# Side-chain mutations in a minibinder against a universal stress protein

A binder for this site on a universal stress protein from Planctomycetota has to reconcile several kinds of chemistry. A strand edge offers backbone hydrogen bonds, the surfaces beside it carry methionine, leucine and phenylalanine, and charged side chains lie among these nonpolar groups. All structures and outcomes described here are computed rather than measured.

Target sequence: MFQILRILYATDFSSYSNQAYFHAVAIAERTGAELVICHVYQPKQGRDSEYWREQLEQIRPNNAAIPIQHVLLEGDPADEIVRYATEANMNMLVIGTHGRSGVDRLMMGSVAERILRDSPCSVLVVKLPKGVSTPIRTQRETATAH

Starting binder, 67 residues: MKRIEAISKFFNENRLEYYAIIVIFFDPDKDDEEEFRENKRQFKELREEFREFGIPINILIVRPKRR

Co-folded model of the target and the binder:
Amino acid sequence: MFQILRILYATDFSSYSNQAYFHAVAIAERTGAELVICHVYQPKQGRDSEYWREQLEQIRPNNAAIPIQHVLLEGDPADEIVRYATEANMNMLVIGTHGRSGVDRLMMGSVAERILRDSPCSVLVVKLPKGVSTPIRTQRETATAH
Amino acid sequence: MKRIEAISKFFNENRLEYYAIIVIFFDPDKDDEEEFRENKRQFKELREEFREFGIPINILIVRPKRR
């Protein structure tokens, strides 16, 4: 289905994924779509699902009229994003091109490449110069990362 | 593979370092053509709204290779 009813924005809390957030919010605002904000965590020592859920729930658009949902997934980022988009009937994915360990000069990170390969729906993929993203509703985007 | 190849070709032809690309996957055997045309039109309108982000939004349509 091509009608934009539900948009999945995936973040790994990196500056790359933050670059795409404003685009996701703007599309949701214009279309009236629900914005589903997700993160895929991999079980690691020192961080549990409660920590990531708290970080995720801080991401909220300034426009409270936008219907939002926060979704925390566990596993391989590309596999879980594609699986969830399929099962929850997402109409559009919004992602940055690189993750936390991405090499900036590469055209595209491996997670983004895999999502583009297997996505069930349209994908907005974004790579902007550092510092170009607009402010988001969460704490100051990059300023709180100090 | 064919999706990534189309995207790479688009980058090479336009020499993009920074980008915002809406990639639309259209399968004429599965997808409704009228819905696709409406969706494409909607994204073209959104493209005009997003130009102030400093990177123009590009629209790329990818069709799966038939069997």
């Amino acid at each position: 289905m091509f009608q934009i009813l539900r948009i999945l924005y995936a973040t790994d809390f990196s500056s790359y994924s933050n670059q795409a957030y404003f685009h996701a919010v703007a599309i949701a605002e214009r279309t009236g779509a629900e914005l589903v904000i997700c993160h895929v965590y991999q079980p690691k020592q020192g961080r549990d699902s409660e920590y990531w859920r708290e970080q995720l729930e801080q991401i909220r658009p300034n426009n409270a009229a936008i219907p939002i949902q926060h979704v925390l997934l566990e596993g391989d980022p590309a596999d879980e994003i594609v699986r969830y988009a399929t099962e929850a009937n997402m109409n559009m994915l919004v992602i940055g091109t690189h993750g936390r360990s991405g090499v900036d000069r590469l055209m595209m990170g491996s997670v983004a490449e895999r999502i583009l390969r297997d996505s069930p729906c349209s994908v907005l993929v974004v790579k902007l110069p550092k510092g170009v993203s607009t402010p988001i509703r969460t704490q100051r985007e990059t300023a709180t990362a100090h | 593979m064919k999706r990534i190849e189309a995207i790479s070709k688009f980058f090479n032809e336009n020499r993009l370092e920074y980008y915002a690309i809406i990639v639309i996957f259209f399968d004429p055997d599965k997808d409704d053509e009228e819905e696709f045309r409406e969706n494409k039109r909607q994204f073209k309108e959104l493209r005009e709204e997003f130009r102030e982000f400093g990177i123009p939004i590009n629209i790329l349509i990818v069709r799966p290779k038939r069997r």

In the starting complex, binder Tyr19, Ile21 and Val23 pair through their backbones with target Lys127, Val125 and Val123. The binder's first helix lies against target Met107, Met108 and the stretch from Glu113 to Ser119. Its second helix runs from target Phe2 to the helix bearing His23, Ile27 and Arg30. Each trial mutates the current lead, initially this design, and is compared with it.

## Trial 1: Asp32 to Ser and Phe53 to Lys

The binder with Asp32 to Ser and Phe53 to Lys is predicted to underperform the current lead. Asp32, in a loop, only grazes target Phe2, and Phe53, in the second helix, has no lasting contact. Neither replacement engages the target, yet the pose shifts and binder Asn39 loses its hydrogen bond to the target Phe2 backbone. The effect may be indirect and cannot be assigned to either mutation.

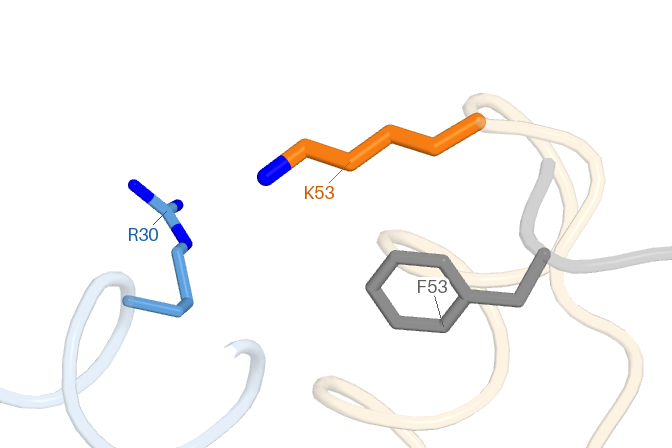
Phe53 to Lys near target Arg30, with the old binder laid onto the new pose; old side chains are gray, new ones orange and target residues blue. Here and below, any dashes link polar atoms that lie close in one sampled model; the text counts only contacts that most of the models share.

## Trial 2: Tyr18 to Phe and Phe50 to Val

With Tyr18 to Phe and Phe50 to Val, the binder is predicted to grip the target far worse, and no reliable pose emerges. In the lead, the loop residue Tyr18 rests on target Lys127, Leu128 and Pro129, while Phe50 in the second helix covers target His23, Ala26 and Ile27. Losing the hydroxyl, shortening the nonpolar side chain, or both could be responsible.

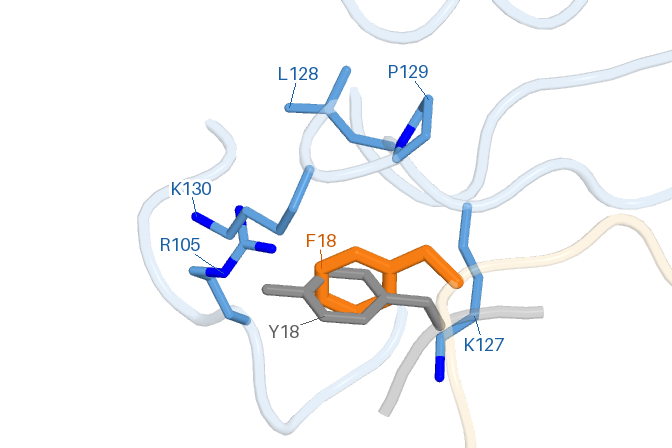
Tyr18 to Phe beside target Lys127, Leu128 and Pro129.

## Trial 3: Tyr19 to Ala

The mutation modeled here is Tyr19 to Ala, and it appears to impair binding. From the binder's strand, tyrosine lies against target Thr97, Val125 and Lys127 and hydrogen-bonds to the Met107 backbone. Alanine keeps only the backbone pairing with Lys127, and a methyl group presumably offers nothing in exchange for the lost contacts.

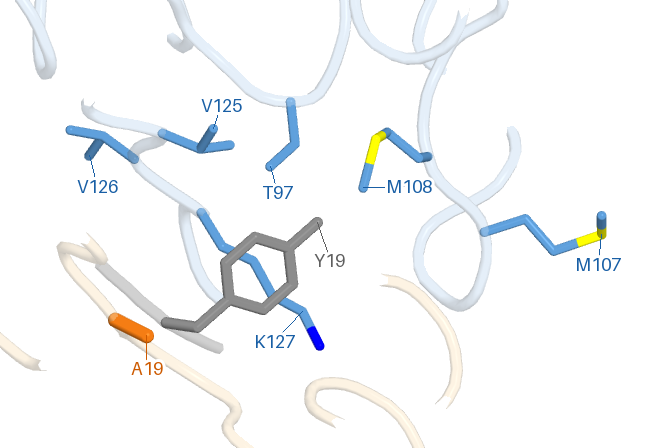
Tyr19 to Ala among target Thr97, Met107, Val125 and Lys127.

## Trial 4: Phe25 to Met

Applied to the current lead, Phe25 to Met is predicted to disfavor binding strongly. Phe25 sits on the binder's strand against target Leu116 and Cys121, and with methionine the complex cannot be placed with confidence. Both side chains are nonpolar, which suggests that the ring's breadth and rigidity matter, either for this patch or for the binder's own fold.

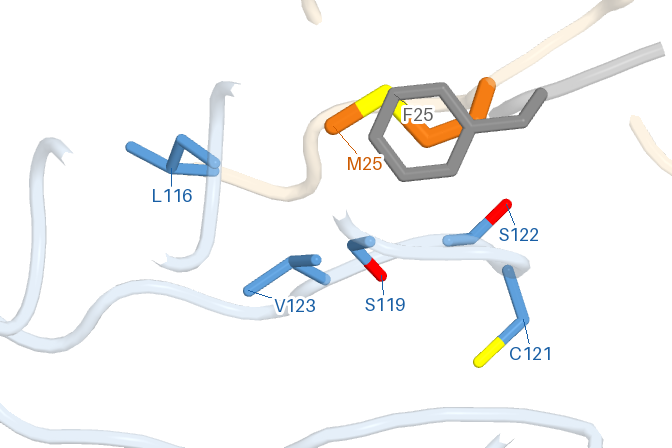
Phe25 to Met near target Leu116 and Cys121.

## Trial 5: Tyr19 to Asp

The binder with Tyr19 to Asp is expected to match the current lead, which stays in place. Aspartate gives up the ring's contacts but keeps the backbone pairing with target Lys127 and touches Pro129. Binder Phe11 moves onto Lys127, as it also does in the alanine variant. Attraction between the acid and that lysine might explain why aspartate fares better than alanine, although no salt bridge is seen.

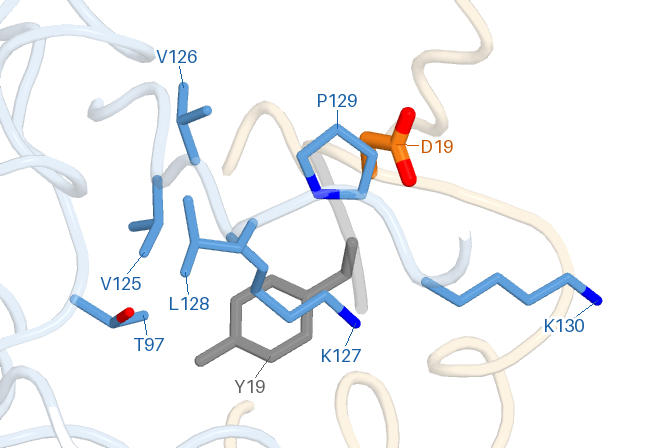
Tyr19 to Asp beside target Val125, Lys127 and Pro129.

## Trial 6: Ile4 to Ser and Asp31 to Trp

With Ile4 to Ser and Asp31 to Trp, the modeled grip on the target is worse. Binder Ile4, in the first helix, touches target Glu113, and Asp31, in a loop, touches target Phe2. Neither replacement keeps a stable contact. Serine is probably too short, and tryptophan finds no partner despite its size, but their effects cannot be separated.

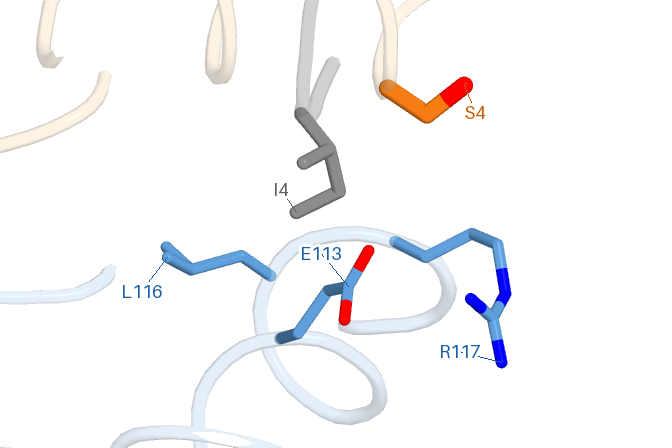
Binder Ile4 to Ser facing target Glu113, Leu116 and Arg117.

## Trial 7: Asn39 to Glu

Asn39 to Glu is modeled next, and it appears to enhance binding. Asparagine, in the second helix, lies against target Phe2 and hydrogen-bonds to its backbone. The longer glutamate still lies against Phe2 but bonds to target Ser122 instead, while binder Glu35 gains hydrogen bonds to the backbone of target Met1 and Phe2. The benefit plausibly comes from this new hold on the target's N-terminus. Glu39 is carried forward.

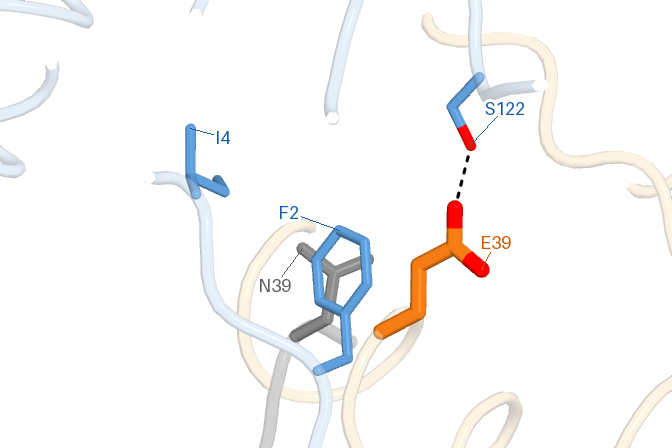
Asn39 to Glu with target Phe2, Ile4 and Ser122.

## Trial 8: Tyr19 to Glu

Applied to the current lead, Tyr19 to Glu is predicted to be neutral for binding and is not kept. Tyrosine here touches target Thr97, Leu106 and Lys127. Glutamate retains only the backbone bond to Lys127, while binder Phe11 takes up Thr97 and Lys127, and binder Arg15 reaches Leu106. As with aspartate, an acid near the lysine seems an acceptable trade for the ring.

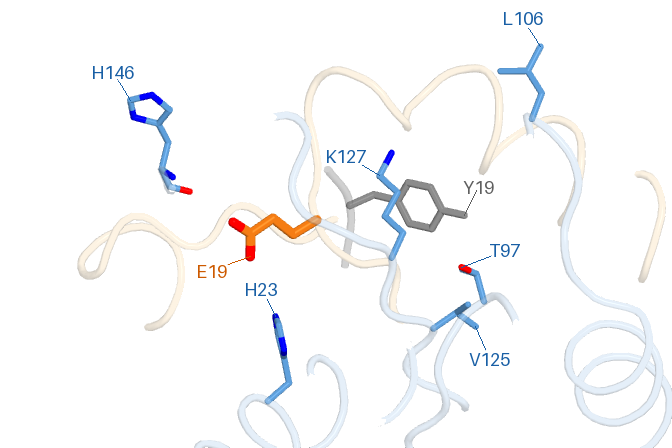
Tyr19 to Glu near target Thr97, Leu106 and Lys127.

## Trial 9: Arg3 to Glu and Glu17 to Tyr

The binder with Arg3 to Glu and Glu17 to Tyr is predicted to match the current lead, and neither mutation is kept. Arg3, in the first helix, hydrogen-bonds to the backbone of target Leu116, Arg117 and Ser119, whereas glutamate makes no lasting contact. In the loop, Glu17 brushes target Lys127 to Pro129 and tyrosine stays clear. New contacts from binder Asn12 to target Met107 and Met108, and from binder Phe11 to target Val125, may offset the losses.

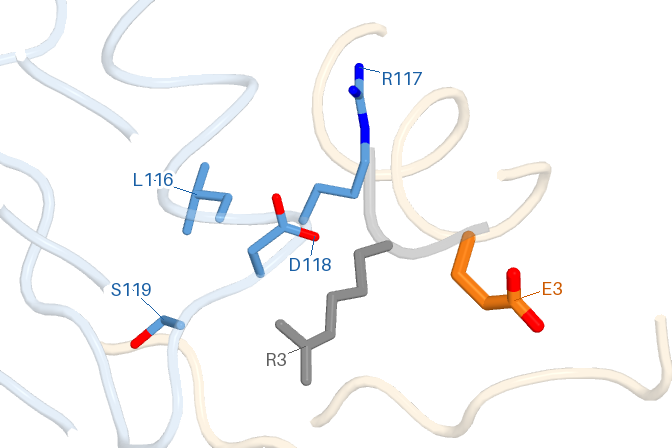
Arg3 to Glu opposite target Leu116, Arg117 and Ser119.

## Trial 10: Glu17 to Asn

With Glu17 to Asn, the predicted grip is about the same, and the lead stands. The faint contact with target Lys127, Leu128 and Pro129 disappears and nothing else changes, suggesting that this loop side chain contributes little.

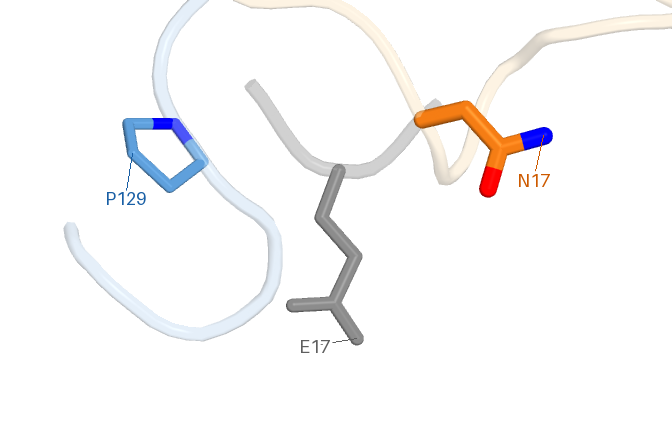
Glu17 to Asn near target Pro129.

## Trial 11: Phe50 to Met and Phe53 to Ile

Modeled together, Phe50 to Met and Phe53 to Ile appear to enhance binding. Methionine preserves the ring's contacts with target Ala26 and Ile27, and Ile53 lightly touches target Arg30, which Phe53 does not engage. Binder Leu46 shifts from target Thr31 to Ile27, and binder Phe11 and Tyr19 regain their contacts with target Met107. Aliphatic side chains may let the two helices fit more closely, though neither mutation can be credited alone. Both enter the current lead.

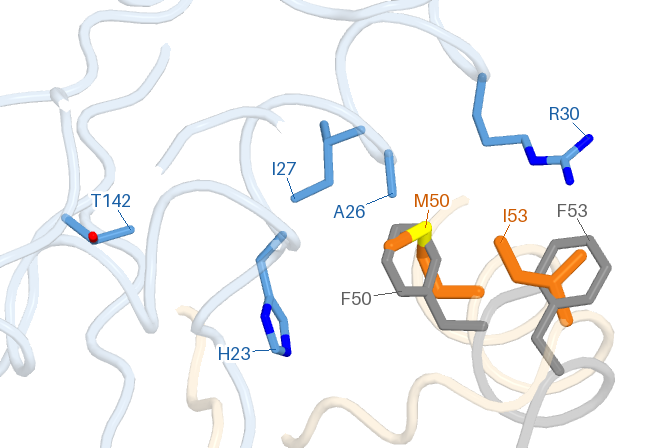
Phe50 to Met and Phe53 to Ile against target Ala26, Ile27 and Arg30.

## Trial 12: Ile4 to Ala and Tyr19 to Asp

Applied to the current lead, Ile4 to Ala with Tyr19 to Asp is predicted to disfavor binding. Binder Ile4 now spans target Glu113, Leu116 and Arg117, of which alanine reaches only Glu113. Asp19 keeps just the backbone bond to target Lys127, and binder Tyr18 loses its hold on target Lys127 to Pro129. Aspartate alone is neutral in trial 5, so the shortened residue 4 is the likelier cause, although the lead has since changed.

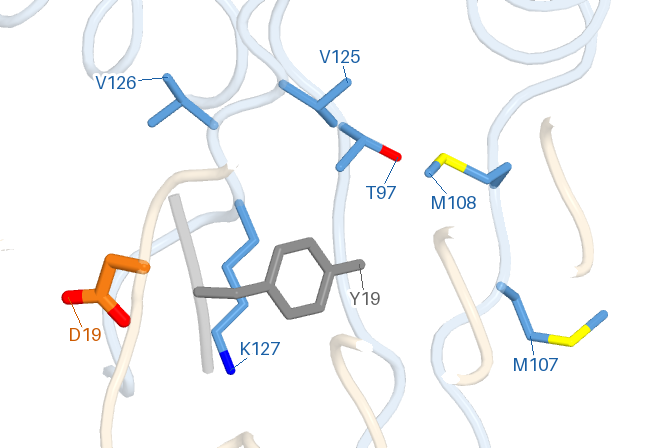
Tyr19 to Asp among target Thr97, Met107, Val125 and Lys127.

## Trial 13: Phe11 to Ile and Ile57 to Lys

The binder with Phe11 to Ile and Ile57 to Lys is predicted to fall far short of the current lead, with no dependable pose. Phe11, in the first helix, lies on target Met107 and Met108, and Ile57, in a loop, touches target His23. Methionines pack well against aromatic rings, and lysine puts a charge in place of a nonpolar contact, so either mutation could account for the result.

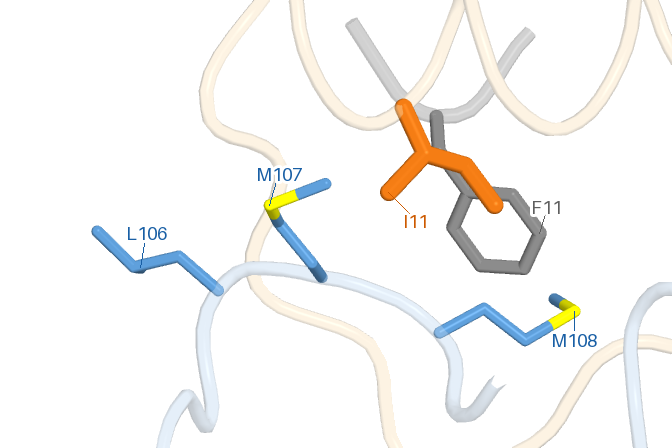
Phe11 to Ile beside target Leu106, Met107 and Met108.

## Trial 14: Glu39 to Ser

With Glu39 to Ser, the binder is expected to grip the target worse. Serine still touches target Phe2 but makes no hydrogen bond to Ser122, and binder Glu35 loses its bond to the target Met1 backbone. Since glutamate outperforms both asparagine and serine in the predictions, its length or charge probably helps organize this region.

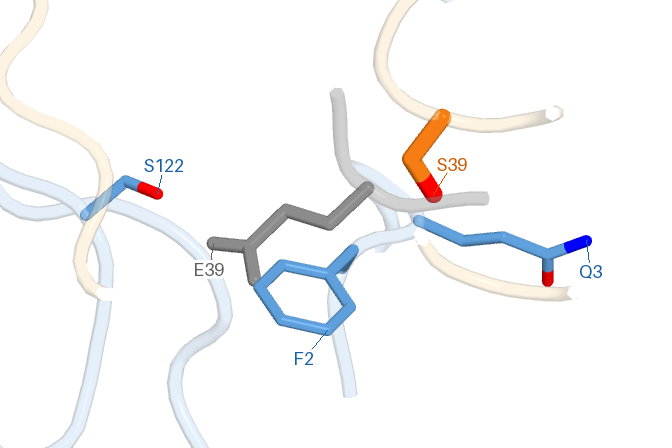
Glu39 to Ser near target Phe2 and Ser122.

## Trial 15: Ala20 to Arg and Ile21 to Val

The model in this case carries Ala20 to Arg and Ile21 to Val, which appear to enhance binding. Both lie on the binder's strand. Alanine merely touches target His23, whereas arginine also hydrogen-bonds to it, and valine keeps isoleucine's backbone pairing with target Val125. The added bond is the visible gain, but valine, a good strand former, may contribute too. Both mutations are carried forward.

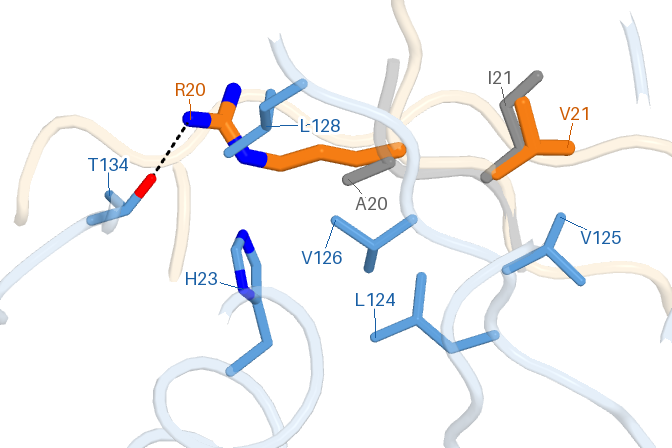
Ala20 to Arg and Ile21 to Val with target His23 and the strand around Val125.

## Trial 16: Gln42 to Tyr

Applied to the current lead, Gln42 to Tyr is predicted to disfavor binding strongly. Glutamine, in the second helix, touches target Phe2, and tyrosine extends this to target Gln3, Ile4 and Thr31. However, binder Glu35 and Glu38 no longer rest on target Met1, and Glu35 loses its bond to the Phe2 backbone. The ring seems to gain its surface by disturbing a more valuable arrangement at the target's N-terminus.

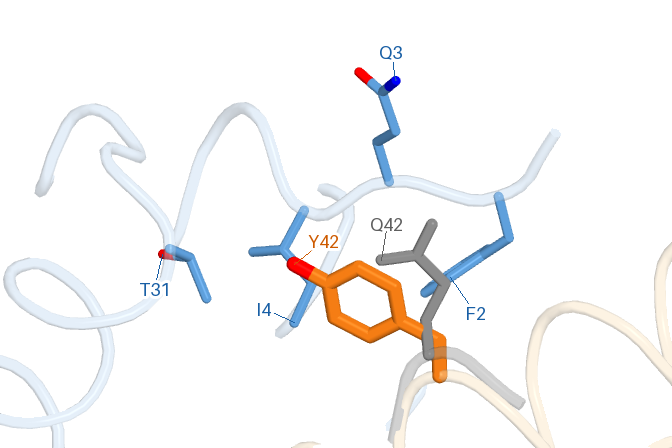
Gln42 to Tyr against target Phe2, Gln3, Ile4 and Thr31.

## Trial 17: Phe43 to Ile

The binder with Phe43 to Ile is predicted to match the current lead, which is retained. From the second helix, phenylalanine touches target Phe2, Ile4, Met92 and Ser122. Isoleucine keeps only Met92, and binder Glu39 loses its bond to Ser122. The contacts do not explain why these losses cost so little, but they suggest that this bond is not the whole benefit of Glu39.

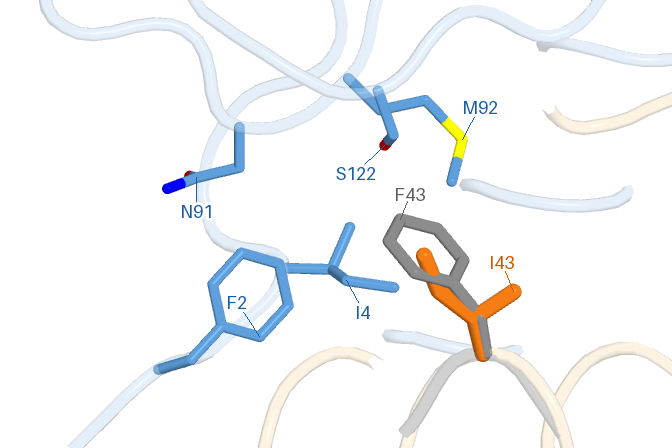
Phe43 to Ile among target Phe2, Ile4, Met92 and Ser122.

## Trial 18: Arg20 to Ser and Gln42 to Tyr

With Arg20 to Ser and Gln42 to Tyr, the predicted grip is worse. Serine hydrogen-bonds to target His23 but lacks arginine's packing there. Tyr42 again spreads over target Phe2, Gln3, Ile4 and Thr31, while binder Glu35 and Glu38 lose their packing on target Met1. The decline is smaller than with Tyr42 alone, perhaps because Glu38 gains a bond to the Met1 backbone, so it is no evidence against serine.

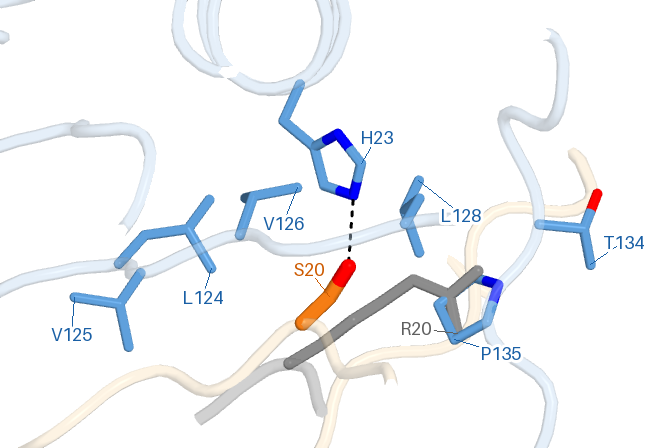
Arg20 to Ser near target His23, Leu124 and Val126.

## Trial 19: Asn12 to Glu and Arg20 to Ser

When Asn12 to Glu and Arg20 to Ser are modeled, they appear to impair binding. Asn12, in the first helix, grazes target Met107, and glutamate loses that contact. Ser20 both touches and hydrogen-bonds to target His23, as arginine does, while binder Ile53 leaves target Arg30. Such small changes do not clearly explain the decline, although both mutations make the binder more negative.

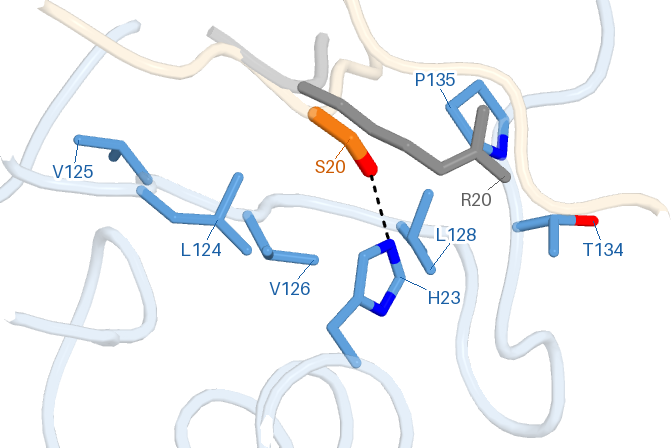
Arg20 to Ser with target His23, Val125 and Val126.

## The final design

The best design overall comes from trial 15. It carries Ala20 to Arg, Ile21 to Val, Asn39 to Glu, Phe50 to Met and Phe53 to Ile, and is predicted to bind far better than the starting design, through a confidently modeled interface.

Final sequence: MKRIEAISKFFNENRLEYYRVIVIFFDPDKDDEEEFREEKRQFKELREEMREIGIPINILIVRPKRR

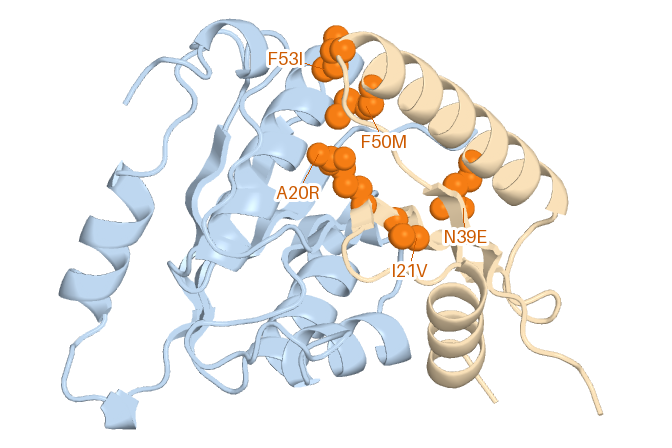
The final complex, with the target pale blue, the binder pale orange and the side chains that differ from the start as orange spheres.

## What this target wants from a binder

The predictions favor a binder strand that pairs with target Val123, Val125 and Lys127, flanked by nonpolar contacts. Binder position 25 prefers phenylalanine to methionine against target Leu116 and Cys121. Paired mutations give more tentative support to isoleucine at 4, tyrosine at 18, and phenylalanine at 11 against target Met107 and Met108. Position 19 accepts tyrosine or an acid, while 17 is tolerant and 43 accepts isoleucine.

At the target's N-terminus, the predictions favor glutamate at binder position 39, with Glu35 and Glu38 free to engage target Met1 and Phe2. Along the target helix, they favor Met50 with Ile53 facing Ala26, Ile27 and Arg30, and Arg20, introduced with Val21, facing His23.

The clearest choices to avoid are alanine at binder position 19, methionine at 25, serine at 39 and tyrosine at 42. Extra contact area is not enough for a predicted gain when it comes at the expense of a neighboring residue's hold on the target.